Nanobody side chains against the strand face of an actinomycete S1 domain

The chemical problem at this site is a mixed surface. The target is an S1 RNA-binding domain-containing protein from Actinomycetes, and the face addressed here is built mostly from strands. Phenylalanine, proline and leucine offer greasy contact area, but lysine, arginine, glutamate and aspartate lie among them. A binder must cover the greasy part without burying charges unanswered. The binder is a nanobody, numbered sequentially along its chain. Structures and outcomes alike are computed: every change in binding below is a prediction, not a measurement.

Target sequence: MTETLLSSGDEIAVTITAVKPFGMFVETAAGVPGLVRGSGADIGDVVRVGVVEFDPAARRFSATLA

Starting binder sequence: DVQLVESGGGLVQPGGSLRLSCAYSGSSSGIWLIDWYRQAPGKERELVAGIFIGLLSRADSTNYADSVKGRFTISRDSAKNTVYLQMNSLKPEDTAVYYCNALYYGSGGFRDYWGQGTQVTVSS

In the starting model, binder W32 (CDR1) lies over target F25, P33, G34, L35 and R60. Binder Y105 (CDR3) hydrogen-bonds to target E27 and to the backbone of G31, and also rests against E27 and P33. Binder D112 (CDR3) forms a salt bridge with target K20, and R58 (CDR2) forms one with E53. This design is the first incumbent.

1. Trial 1 swaps D35→M in CDR1 and Y105→H in CDR3. The D35→M/Y105→H variant shows unchanged binding, by prediction, and the incumbent stays. D35 only grazes target K20 and F22, whereas M35 makes fuller contact with both. H105 keeps the hydrogen bond to E27 and the contact with P33, but loses the bond to the G31 backbone. Elsewhere, the backbone of binder S29 gains a hydrogen bond to R60, and N101 loses its bond to K20. The gains and losses may roughly cancel.

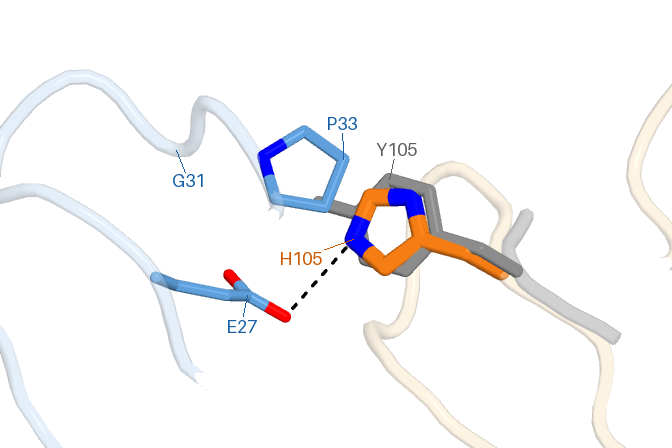
Close-up of Y105→H with target E27, G31 and P33; the old side chain is gray, the new one orange and the target's residues blue. Only one of the repeated predictions is pictured each time, with dashes for its possible hydrogen bonds; the description keeps to bonds found in a majority of the models.

2. Trial 2 swaps F52→L in CDR2 and G108→R in CDR3. Adding F52→L/G108→R to the binder should make binding tighter, and this variant becomes the incumbent. L52 touches the same target residues as F52 did: F22, F25 and L35. R108, like the glycine before it, has no steady contact with the target. Binder L47 also loses F22, and F110 loses A18. The contacts therefore do not explain the predicted gain, and neither swap can be credited alone.

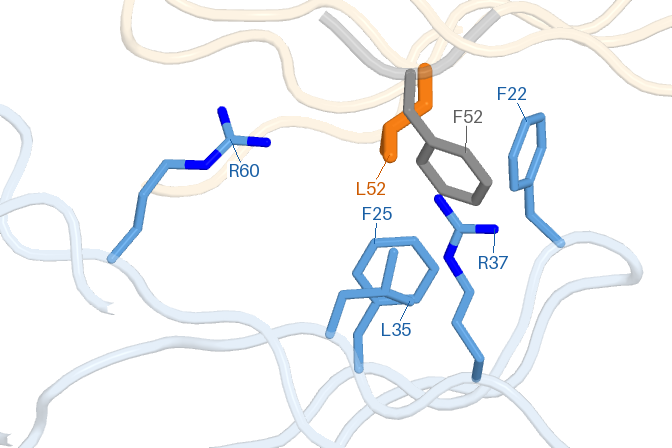
Close-up of F52→L with target F22, F25, L35, R37 and R60.

3. Trial 3 swaps L33→I in CDR1 and L103→F in CDR3. Predicted outcome of L33→I/L103→F: it stabilizes the complex with the target, and the variant becomes the incumbent. I33 holds the same neighbors as L33, namely K20, F22 and F25. L103 sits against K20 and F25, and F103 adds A18 to these. Binder N63 gains P21, while L52 gives up F25. The larger aromatic ring at 103 plausibly helps by covering more of the greasy surface, though the two swaps are not separated.

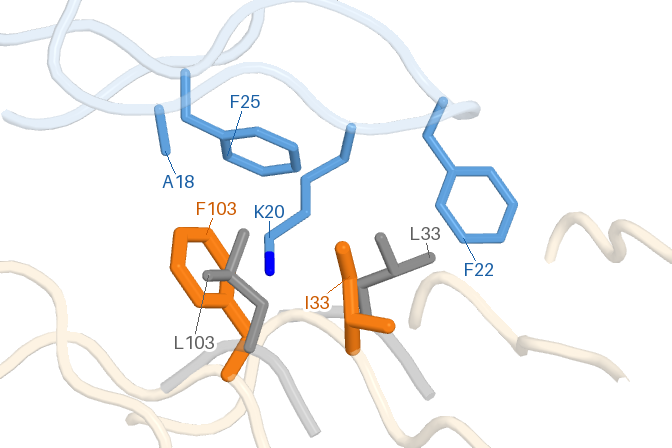
Close-up of L33→I and L103→F with target A18, K20, F22 and F25.

4. Trial 4 swaps W32→V in CDR1 and Y105→V in CDR3. As for W32→V/Y105→V, the binder is predicted to end up binding far worse, so the incumbent stays. W32 covers F25, P33, G34 and R60, but V32 keeps only F25. Y105 loses both hydrogen bonds as valine, which touches just F25 and P33. A new contact between binder F110 and T17 does not make up for this. Valine is small and cannot hydrogen-bond through its side chain, which fits the losses at both positions.

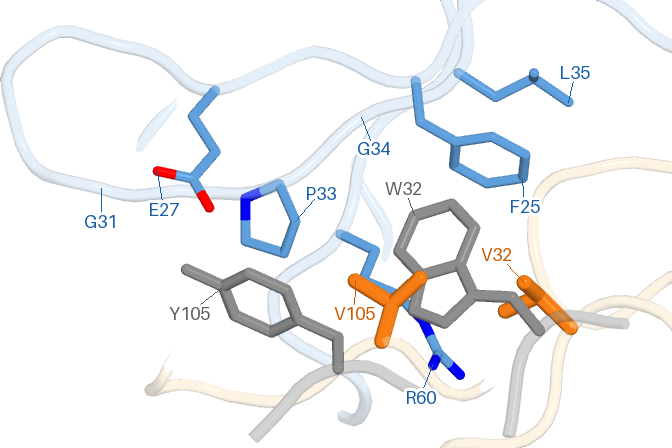
Close-up of W32→V and Y105→V with target F25, E27, G31, P33, G34, L35 and R60.

5. Trial 5 swaps W32→Y in CDR1 and L56→Y in CDR2. W32→Y/L56→Y against the target: strongly unfavorable, by prediction, and the incumbent is kept. Y32 still meets F25 and R60 but loses P33 and G34. L56 rests on E53 and D55, while Y56 makes only glancing contact with D55. The smaller ring at 32 probably leaves part of the greasy patch uncovered, but the share owed to each swap is unknown.

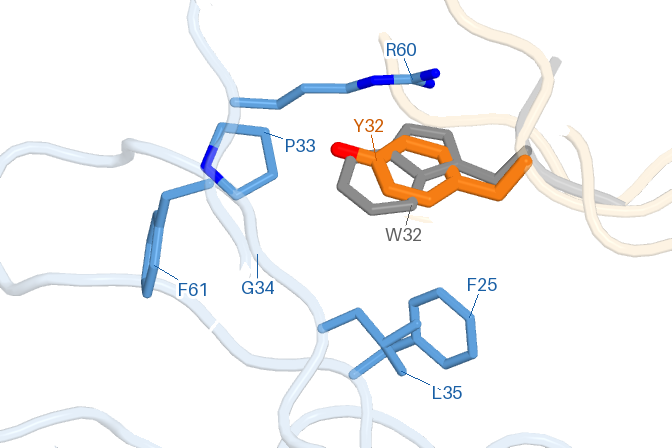
Close-up of W32→Y with target F25, P33, G34, L35, R60 and F61.

6. Trial 6 swaps L52→T and L56→Y, both in CDR2. The L52→T/L56→Y variant shows much poorer predicted binding, and the incumbent stays. L52 sits against F22 and L35, but T52 merely brushes L35. Y56 leaves E53 and D55 and lies against S62 instead. Contacts also vanish elsewhere: binder I33 loses K20, S61 loses F22 and N63 loses P21. Threonine is shorter and more polar than leucine, a likely handicap beside F22 and L35.

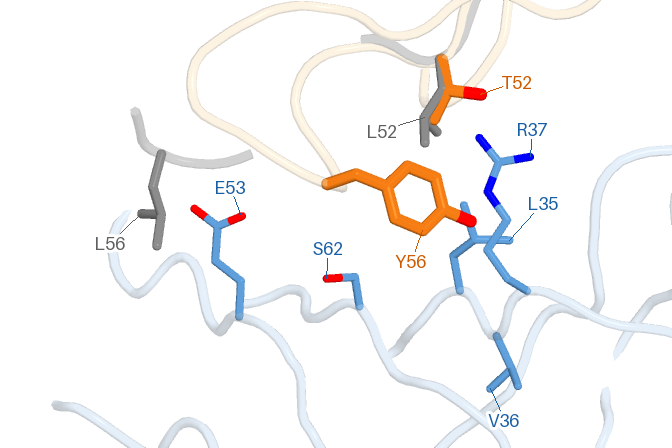
Close-up of L56→Y and L52→T with target L35, V36, R37, E53 and S62, the old binder laid onto the new pose.

7. Trial 7 swaps I31→V in CDR1 and L56→V in CDR2. Adding I31→V/L56→V to the binder should make binding no different, and the incumbent stays. I31 has only a marginal contact with R60, which V31 gives up. V56 loses E53 and keeps a slight touch on D55. Binder L52 gains F25 as L47 loses P21. Two charged neighbors probably offer a greasy side chain at 56 little to lose.

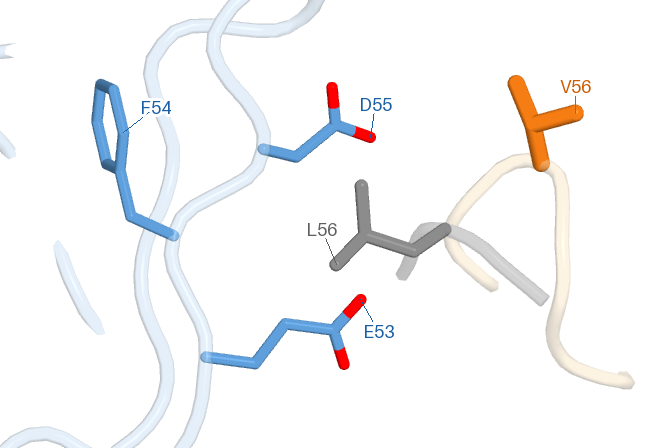
Close-up of L56→V with target E53, F54 and D55.

8. Trial 8 swaps L52→V in CDR2 and F103→L in CDR3. Predicted outcome of L52→V/F103→L: it strongly destabilizes the complex with the target, and the incumbent stays. V52 keeps L35 but loses F22; L103 keeps K20 and F25 but loses A18. Binder I33 also loses K20, S61 loses F22 and N63 loses P21. There are gains too: W32 reaches L35, L47 reaches F22, and S61 hydrogen-bonds to R37. Both new side chains are smaller, which may open gaps against the greasy surface.

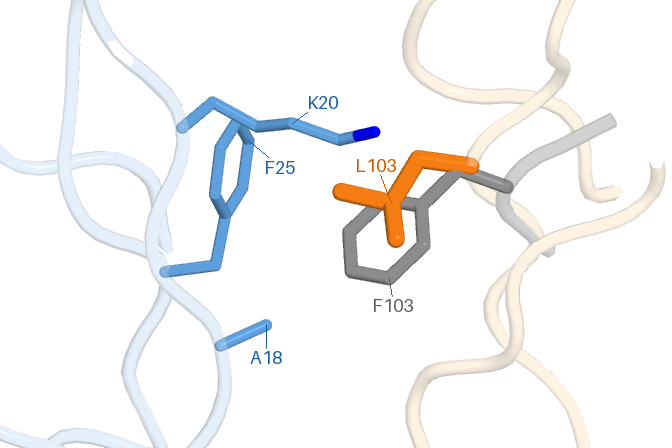
Close-up of F103→L with target A18, K20 and F25.

9. Trial 9 swaps I33→W in CDR1 and G50→V in CDR2. As for I33→W/G50→V, the binder is predicted to end up binding far worse, and the incumbent stays. I33 touches K20, F22 and F25, while G50 just meets F22. The variant's placement on the target is too uncertain for its contacts to be read. Both swaps add bulk close to F22, so crowding is a reasonable guess.

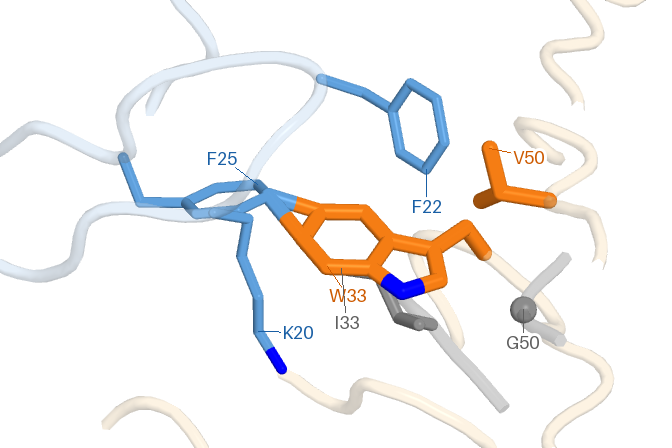
Close-up of I33→W and G50→V with target K20, F22 and F25.

10. Trial 10 swaps W32→F in CDR1 and L56→G in CDR2. W32→F/L56→G against the target: no effect predicted, and the incumbent stays. F32 keeps F25, P33 and R60, losing only G34. G56 has no side chain to offer, but its backbone hydrogen-bonds to D55. Binder L52 gains F25, while L47 and N63 both lose P21. Phenylalanine is aromatic and wholly nonpolar, which may be why it can stand in for tryptophan here.

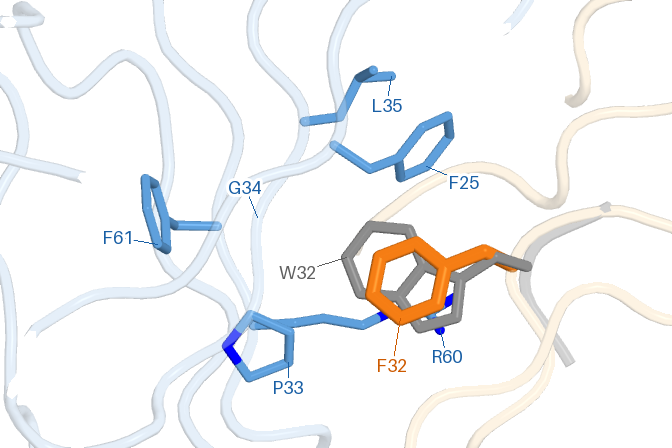
Close-up of W32→F with target F25, P33, G34, L35, R60 and F61.

11. Trial 11 swaps I31→K and W32→L, both in CDR1. The I31→K/W32→L variant shows much poorer predicted binding, and the incumbent stays. I31 lies at the edge of R60, and W32 covers F25, P33, G34 and R60. The model settles on no reliable arrangement for the variant, so its new contacts are unknown. A lysine near R60 would bring like charges together, and leucine lacks tryptophan's broad ring; either could contribute.

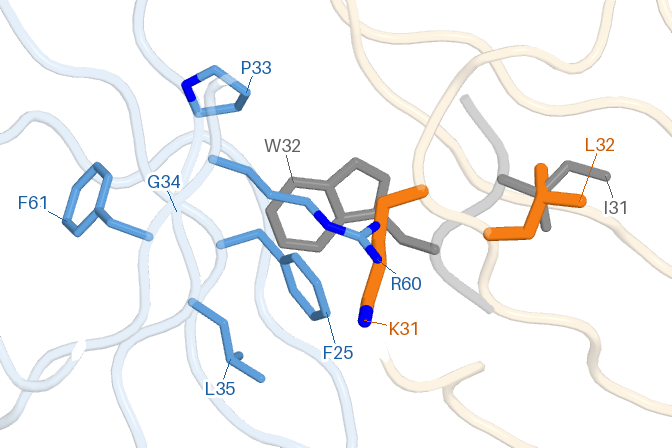
Close-up of W32→L and I31→K with target F25, P33, G34, L35, R60 and F61, the variant laid onto the earlier design's pose.

12. Trial 12 swaps L52→V and L55→I, both in CDR2. Adding L52→V/L55→I to the binder should make binding much weaker, and the incumbent stays. V52 loses both F22 and L35. L55 touches R60 and S62, whereas I55 touches D55 and R60. Binder L56 also loses E53, S61 loses F22 and N63 loses P21. The shorter side chain at 52 probably fails to reach its greasy neighbors.

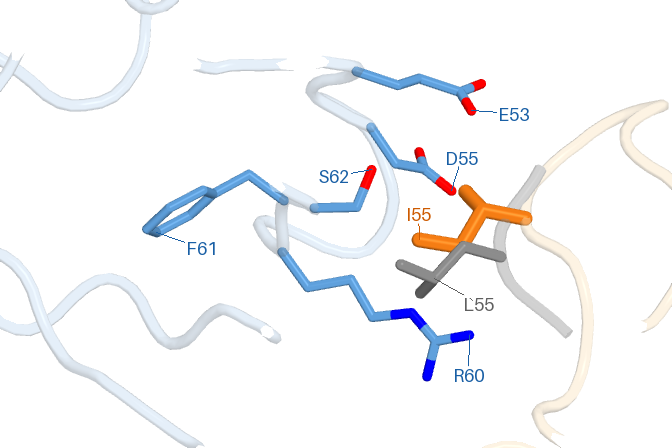
Close-up of L55→I with target E53, D55, R60, F61 and S62.

13. Trial 13 swaps G50→Y in CDR2 and F103→Q in CDR3. Predicted outcome of G50→Y/F103→Q: it strongly destabilizes the complex with the target, and the incumbent stays. G50 sits lightly by F22, and F103 covers A18, K20 and F25. No dependable pose emerges for the variant, so its contacts cannot be compared. Polar glutamine is a poor match for A18 and F25, and a large tyrosine may not fit where glycine was.

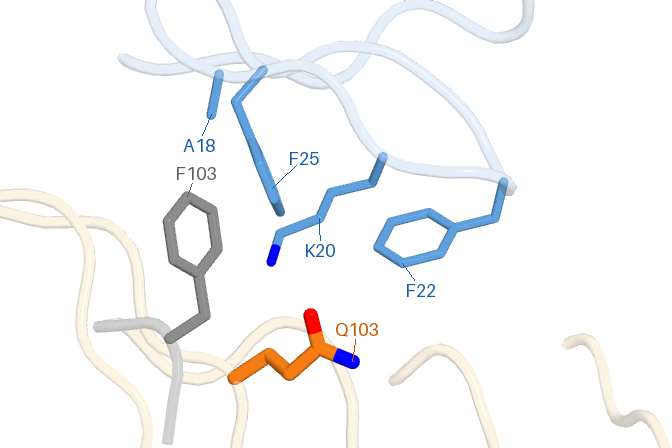
Close-up of F103→Q with target A18, K20, F22 and F25.

14. Trial 14 swaps L55→Y in CDR2 and F103→I in CDR3. As for L55→Y/F103→I, the binder is predicted to end up binding far worse, and the incumbent stays. The contacts at stake are those of L55 with R60 and S62, and of F103 with A18, K20 and F25. The variant's own pose is again unreliable. Isoleucine is greasy but lacks the flat ring of phenylalanine, which may matter; the effect of Y55 remains unclear.

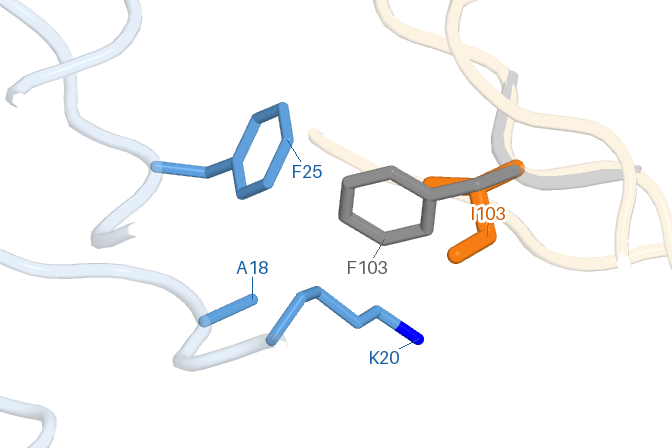
Close-up of F103→I with target A18, K20 and F25, the variant laid onto the earlier design's pose.

15. Trial 15 swaps L55→T in CDR2 and Y105→L in CDR3. L55→T/Y105→L against the target: strongly unfavorable, by prediction, and the incumbent stays. T55 keeps R60 but loses S62. L105 keeps P33 but loses E27 entirely, along with the hydrogen bond to the G31 backbone. Binder S57 gains a hydrogen bond to E53. Leucine's side chain cannot hydrogen-bond, so E27 is probably left without a polar partner.

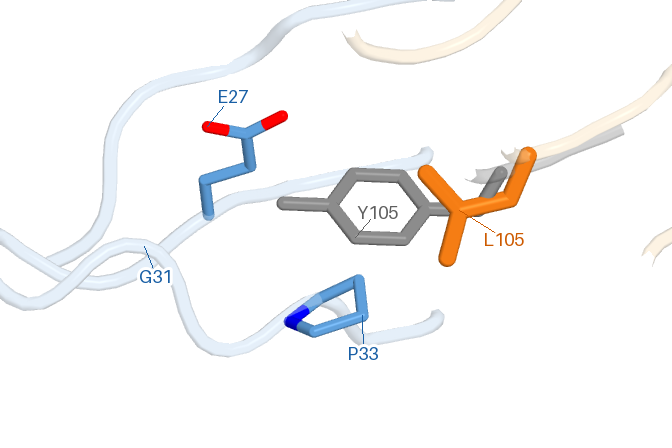
Close-up of Y105→L with target E27, G31 and P33.

16. Trial 16 swaps I51→F and L55→H, both in CDR2. The I51→F/L55→H variant shows better predicted binding and becomes the incumbent. F51, like I51, has only slight contact with F22. H55 hydrogen-bonds to D55 and rests against D55 and R60, giving up S62. Binder W32 gains L35, and S57 now hydrogen-bonds to E53 through both backbone and side chain. A polar histidine plausibly suits this charged edge better than leucine, though I51→F came with it.

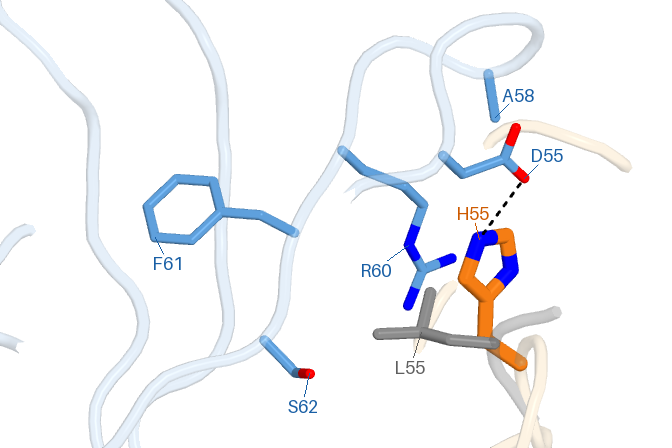
Close-up of L55→H with target D55, A58, R60, F61 and S62.

The overall best design is the variant from trial 16. It carries L33→I, I51→F, F52→L, L55→H, L103→F and G108→R, and it is predicted to bind far better than the start.

Final binder sequence: DVQLVESGGGLVQPGGSLRLSCAYSGSSSGIWIIDWYRQAPGKERELVAGFLIGHLSRADSTNYADSVKGRFTISRDSAKNTVYLQMNSLKPEDTAVYYCNAFYYGSRGFRDYWGQGTQVTVSS

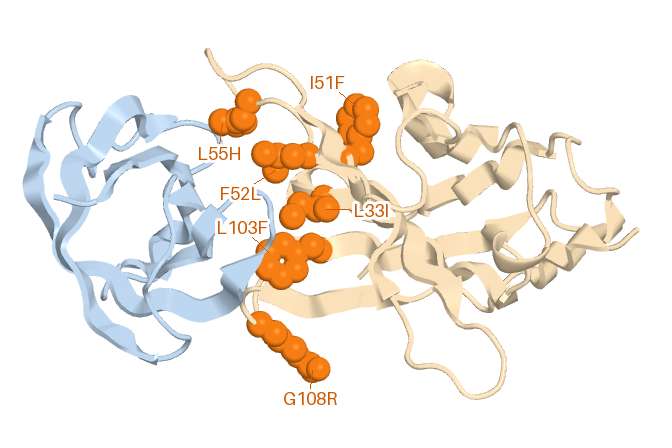
The whole final complex, with the target pale blue, the binder pale orange and the side chains that differ from the start shown as orange spheres.

What this target wants from a binder, as far as the predictions show, is a greasy center with polar groups placed where the charges are. At binder position 32 they favor a broad, nonpolar aromatic over F25 and P33: tryptophan, with phenylalanine tolerated. Valine, tyrosine and leucine there all belong to much weaker pairs. Position 103 favors phenylalanine against A18, K20 and F25; leucine, glutamine and isoleucine fare badly, always beside another swap. Position 52 favors leucine facing F22 and L35, over valine or threonine. Position 33 suits isoleucine, and the bulk of tryptophan there, or of valine or tyrosine at glycine 50, is best avoided.

At the charged edges, position 105 needs a side chain that can hydrogen-bond to E27. Tyrosine does so, and histidine is tolerated, while valine and leucine lose that bond. Position 55 favors histidine beside D55 and R60, with the doubt that it arrived together with F51. Position 56 is permissive toward valine and glycine, but tyrosine appears only in pairs that lose heavily. D112 keeps its salt bridge with K20 and was never varied. R58, also never varied, ends close to R60 with the same charge, a possible weak spot. Extra positive charge near R60 looks unwise, though the one lysine tried there came with the loss of W32.